User: The target is a glutathione peroxidase from Agaricomycetes: MAAKDLVESAIQENKVTVFSKSFCPYCKAAKSLFATNFPDVKLTVYELDQRDDGGDIQSYLAEKTGQRTVPNIFINQKHIGGNDSVQALHKKGELATLVA

The starting binder is a nanobody: QVQLQESGGGLVQPGGSLRLSCAASGLTSDDYIIGWFRQAPGKEREFVAMIDLLWDIIDYADSVKGRFTISRDNGKNTVYLQMDSLKPEDTAVYYCAARRKDEPDYRNEDRYDSWGQGTQVTVSS

Structure prediction before any mutation:
């Protein structure tokens, strides 16, 4: 499956999609935020370091969003950003509204 | 302007410990990453550890995991590197560095805009 098709399908089909690397502490922090504060919200995670096409996916995400880094997070088909973005939204109470 | 001052280096026997300090001034927010790097004679400067000051997110180079601990004082701009179980391979000049958090490529020394002068750590019997 081409990286574009995989990414677009994941974003379209899921409420929350996280493109992640399993060793990345920022990715771990973002996933923990959702698990702790929104345990009933399904989190769809792609661990790019554990995929042969991980580099292609990351390159497509950079082209699509301007963000080459992980975590790269989408909610309701909208690009939210990385860990700083979701932490800031949560601190303001706005993340709860987005995932509701 | 961010300014950094390392201290705490010295000579220590293998298996010994040192604690390095990095005093940072001029931080306009918590939106910074403080990293520790080291350079042994004849080698490239390499990543050692980092702390994200906003979220206290920490990472280490594999070569120092379990032996080194990065920390900071509560709400202060002093970052510490506790170095335990020191080996001769840890001999290097240790630098602290700061960057604004606008990209999570925190292992890449080229992304850091402010550097301390370095402190020598020598592990020798």

Which site are we looking at?

Advisor: Target residues P25, Y26, K28, A29, N83, D84, Q87, A88 and K91 lie in helices, with F23 in a loop. All mutations are in the nanobody, which is numbered sequentially along its chain. The structures and binding effects are computed predictions, not experimental measurements.

User: What does W55T/I57V/D59I/K101F do to the starting design?

Advisor: It is disfavored by the calculation. Three mutations fall in CDR2 and K101F in CDR3. Neither the start nor this mutant has a reliable placement on the target, so contacts cannot explain the difference. The start remains the working design.

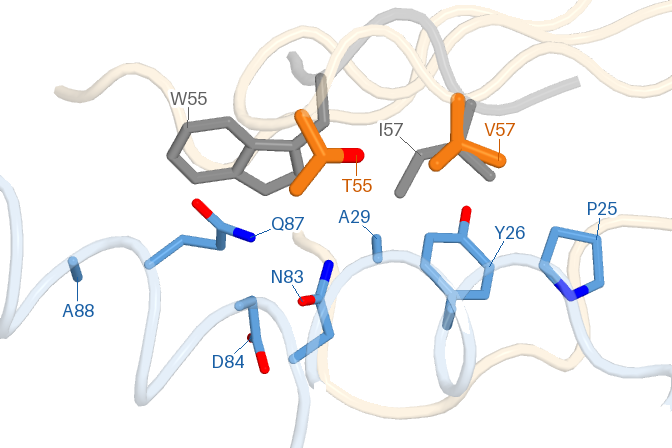
I57V and W55T near target P25, Y26 and D84, with old side chains gray, new ones orange and target residues blue. The close-ups each come from a single predicted structure, whose polar contacts are dashed; a bond that most other predictions lack is treated as absent in the text.

User: And D52L/Y106M?

Advisor: Predicted binding is reduced. The mutant trades a CDR2 carboxylate and a CDR3 aromatic ring for aliphatic side chains. Its position on the target is still uncertain, leaving no contacts to interpret, and it is dropped.

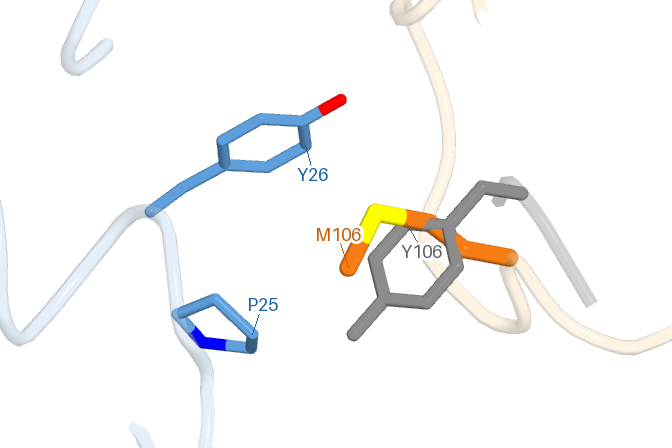
Y106M beside target P25 and Y26.

User: What about I57V/K101R/P104R?

Advisor: The calculation favors it, and it becomes the working design. A defined interface appears: V57 in CDR2 rests against target P25 and Y26, while in CDR3, R101 forms a salt bridge with target D84 and R104 lies against target T69. Valine suits those ring surfaces, and arginine offers a carboxylate more hydrogen-bonding options than lysine does. Both may help, but no mutation is tested alone.

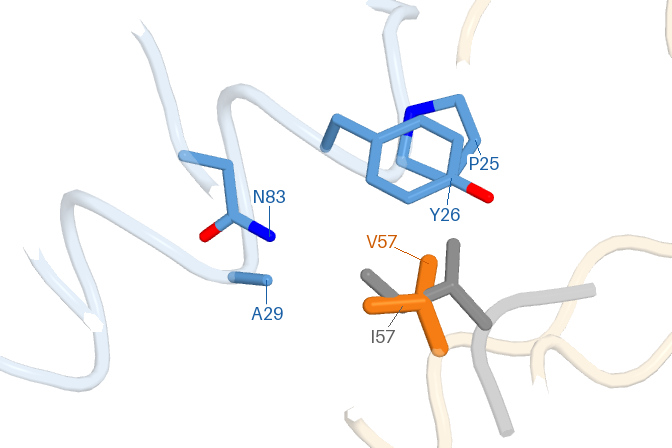
I57V with target P25, Y26, A29 and N83.

User: How does I58A/R100D compare with that?

Advisor: Predicted binding is essentially unchanged. Position 58 in CDR2 only grazes target P25 with either side chain, and position 100 in CDR3 has no lasting target contact. That may be why even a charge reversal matters so little. The working design stays.

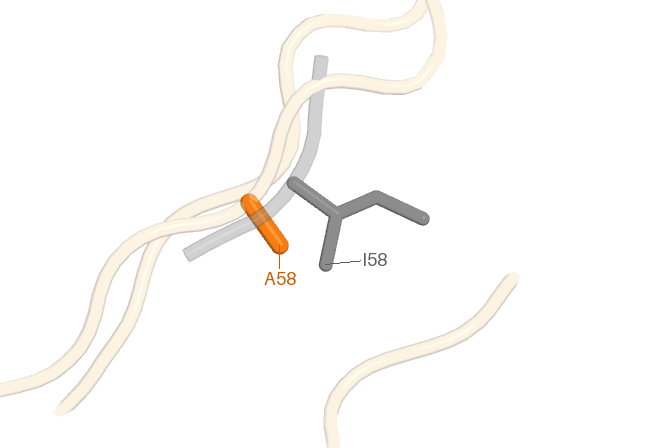
I58A, with no target residue near enough to show.

User: And I58A/R99M/R100D/E103A?

Advisor: Predicted binding is greatly improved, making this the working design. The previous mutant points to R99M or E103A, both in CDR3, perhaps helped by the other two. Position 99 makes no persistent target contact either way. E103 packs against target Y26 and hydrogen-bonds to the backbone of target D84, but also sits near that residue's negative charge. Alanine gives up these contacts and may relieve the repulsion.

The interface also rearranges. Binder W55 gains target K91, M50 and Y106 loosen from target Y26, and R104 leaves target T69 for Y26 and a salt bridge with D84.

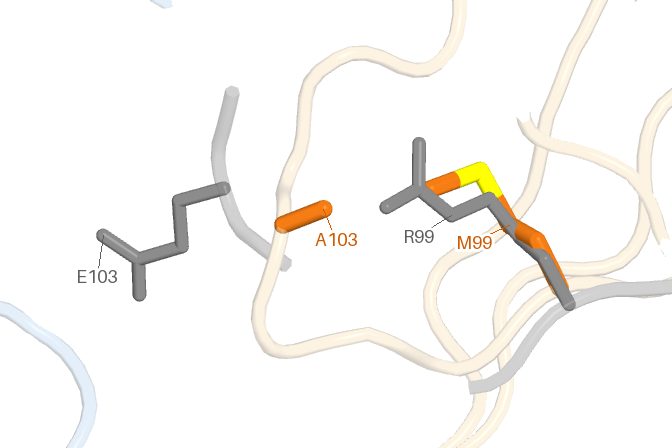
E103A and R99M, with the old binder overlaid on the new pose and no target residue in range.

User: What happens with L54R/R104Y?

Advisor: It is disfavored by the calculation and set aside. Y104 still lies against target Y26, but a neutral ring cannot keep arginine's salt bridge to target D84, which is the likely cost. In CDR2, L54 only brushes D84, and R54 finds no stable partner despite its positive charge.

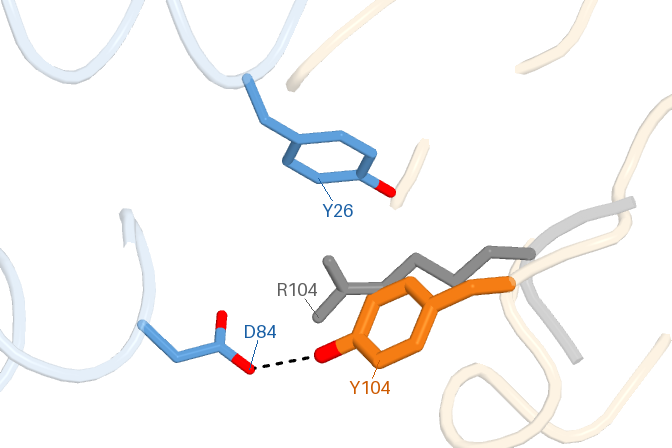
R104Y with target Y26 and D84.

User: And D52V/W55L?

Advisor: Predicted binding is sharply reduced, and the mutant has no dependable binding position. In the working design, which stands, D52 packs against target Y26 and hydrogen-bonds to it. W55 hydrogen-bonds to target D84 and spreads across D84, Q87, A88 and K91. Neither new side chain can hydrogen-bond, and leucine covers less surface than an indole, so either loss could be responsible.

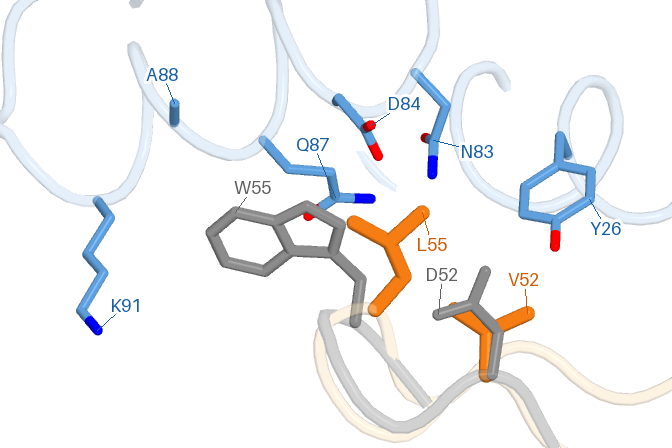
W55L and D52V overlaid on the working design's pose, near target Y26, D84, Q87, A88 and K91.

User: What about V57M/R101Y/Y106W?

Advisor: The calculation strongly disfavors it and can no longer place the nanobody with confidence. Tyrosine removes the charge that R101 pairs with target D84. Larger side chains may also crowd target P25 and Y26, which V57 packs against and Y106 lightly touches. These causes cannot be separated, and none of the mutations is kept.

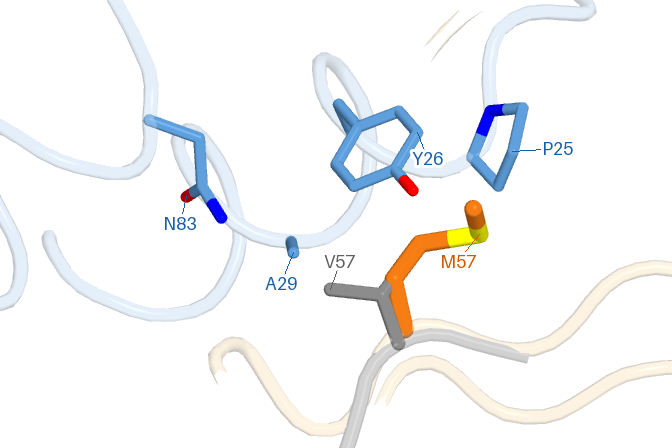
V57M overlaid on the working design's pose, with target P25, Y26, A29 and N83.

User: How does A58V/R104D fare?

Advisor: Predicted binding is reduced, so it is not carried forward. V58 skims target P25 just as alanine does. D104, however, loses both the packing on target Y26 and the salt bridge to target D84, and binder W55 slips off target K91. Together with R104Y, this suggests that position 104 benefits from a long, positive side chain.

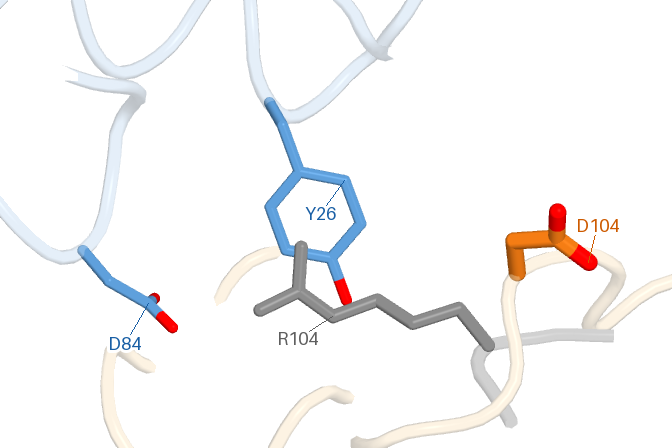
R104D with target Y26 and D84.

User: And M50D/A58M/Y106F?

Advisor: It is heavily disfavored by the calculation, with no convincing complex, and the working design holds. The old contacts are all faint: M50 in CDR2 with target Y26, A58 with target P25, and Y106 with both. They hardly explain so large a drop, although a charge at position 50 could be costly beside those rings.

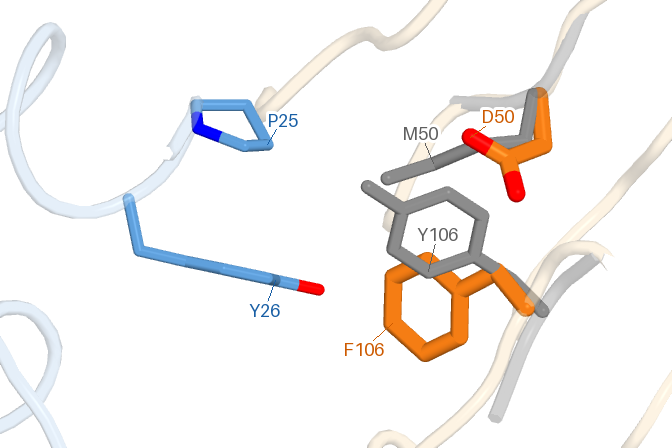
Y106F and M50D overlaid on the working design's pose, next to target P25 and Y26.

User: What does L54F/A58T do?

Advisor: Predicted binding is much reduced, and the placement becomes uncertain. L54 only just reaches target D84, and A58 target P25, so the contacts give no clear reason. The new side chains might disturb the shape of CDR2. Neither is adopted.

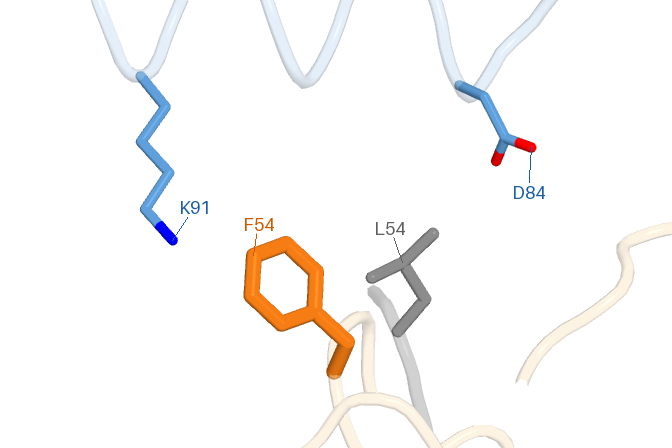
L54F with target D84 and K91.

User: And D52F/L54I/R101Y?

Advisor: The calculation strongly disfavors this mutant and finds no reliable interface, so it is discarded. Phenylalanine cannot reproduce D52's hydrogen bond to target Y26, and tyrosine cannot replace R101's salt bridge to target D84. Those losses seem likelier causes than altering L54's marginal contact with D84.

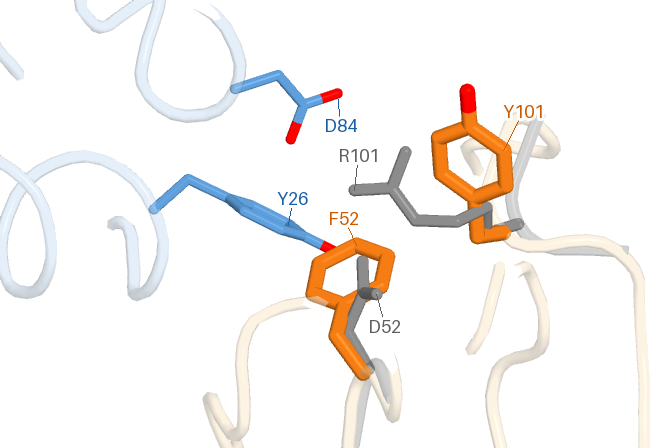
D52F and R101Y overlaid on the working design's pose, with target Y26 and D84.

User: What about D59G/A103E?

Advisor: Predicted binding is improved, and this becomes the working design. D59 in CDR2 packs against target P25, whereas glycine hardly reaches it. Binder M50 now packs against target P25 and Y26, and V57 extends to target A29, so removing the aspartate may let these hydrophobic groups settle closer.

The restored E103 makes no lasting target contact. Glutamate is therefore compatible with this arrangement, which cautions against crediting the earlier gain to E103A alone.

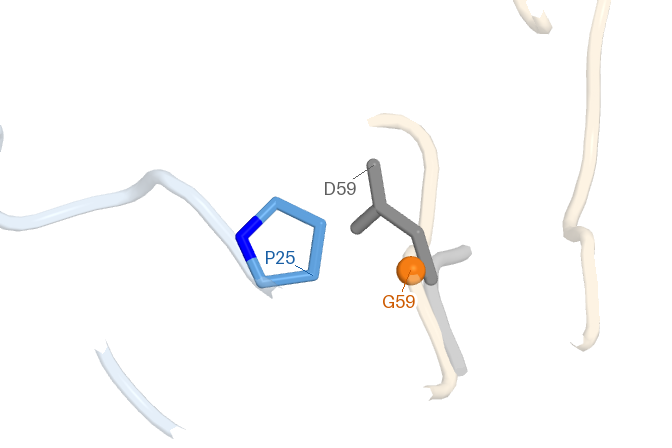
D59G beside target P25.

User: How does D52E/V57L/R101H compare?

Advisor: Predicted binding is steeply reduced, with no trustworthy placement, and the working design is retained. Glutamate keeps D52's charge but may overshoot the hydrogen bond to target Y26. Leucine may fit poorly where V57 meets target P25, Y26 and A29. Histidine is shorter than arginine and mostly neutral, making it a poor partner for target D84.

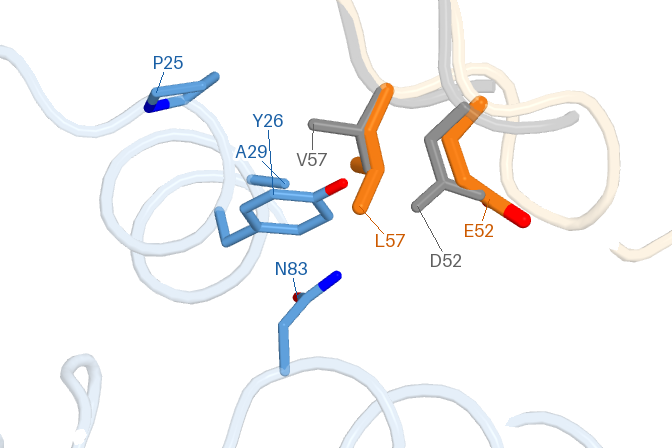
V57L and D52E overlaid on the working design's pose, near target P25, Y26 and A29.

User: And I33V/V57A?

Advisor: It is strongly disfavored by the calculation and not kept, with the binding position again unresolved. I33 in CDR1 only brushes target Y26, while V57 packs against target P25, Y26 and A29. Alanine probably leaves a gap there, though I33V may contribute. Alongside the leucine and methionine mutants, this hints at a narrow size preference at position 57.

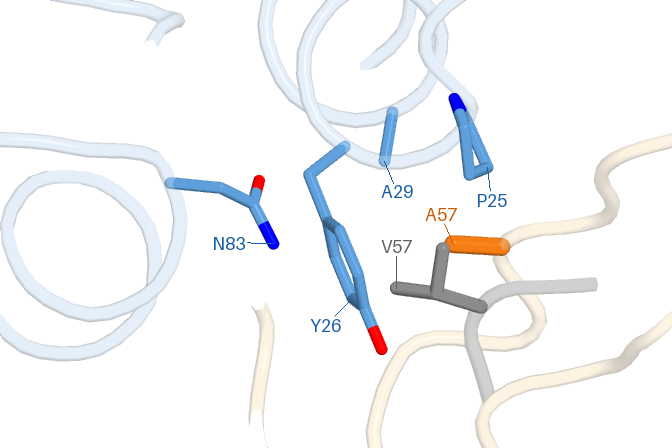
V57A with target P25, Y26, A29 and N83.

User: What happens with I33D/D52H/R104G?

Advisor: Predicted binding is greatly reduced, and no well-defined complex remains. All three positions border target Y26. I33D introduces a charge at a light nonpolar contact, D52H replaces a hydrogen-bonding carboxylate, and R104G removes both the packing and the salt bridge to target D84. Any of them could matter, and the working design stands.

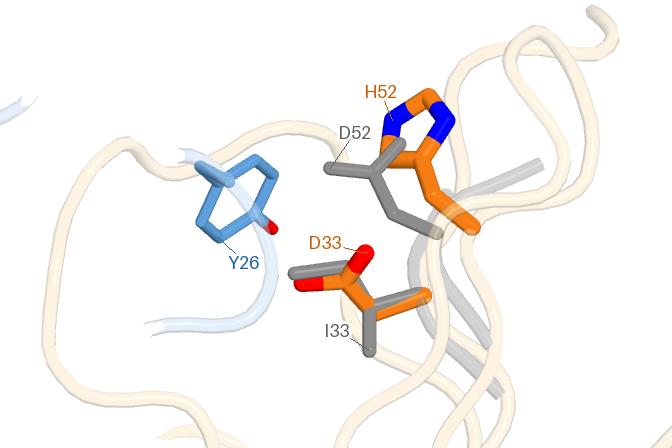
D52H and I33D overlaid on the working design's pose, beside target Y26.

User: Which design is best overall?

Advisor: It is the one reached with D59G/A103E, which differs from the start by I57V/I58A/D59G/R99M/R100D/K101R/P104R. Its predicted binding is greatly improved over the start, and its interface is modelled with confidence.

Its sequence is: QVQLQESGGGLVQPGGSLRLSCAASGLTSDDYIIGWFRQAPGKEREFVAMIDLLWDVAGYADSVKGRFTISRDNGKNTVYLQMDSLKPEDTAVYYCAAMDRDERDYRNEDRYDSWGQGTQVTVSS

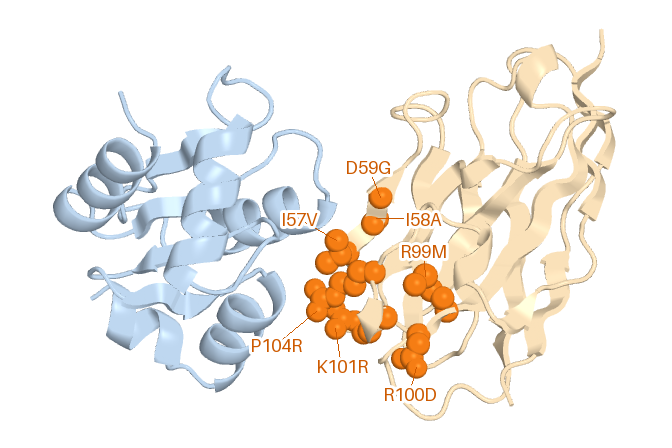
The final complex, with the target pale blue, the binder pale orange and side chains that differ from the start as orange spheres.

User: So what does this target want from a binder?

Advisor: The predictions favor covering two patches. Around target P25 and Y26, they favor close nonpolar packing from binder M50, Y106 and a compact V57, which also reaches target A29, with glycine at 59 possibly making room. The short carboxylate of binder D52 supplies a hydrogen bond to Y26.

At target D84, they favor positive charge from binder R101 and R104, the latter also lying against target Y26. The broad indole of binder W55 hydrogen-bonds to D84 and covers target Q87, A88 and K91. Framework K65 sits near target K28, a possible repulsion that remains untested.

The predictions argue against resizing V57, replacing D52 or W55, or removing either arginine's charge. Even lightly contacting positions such as 54 call for care. Since every mutant combines mutations, these preferences for individual positions remain inferences.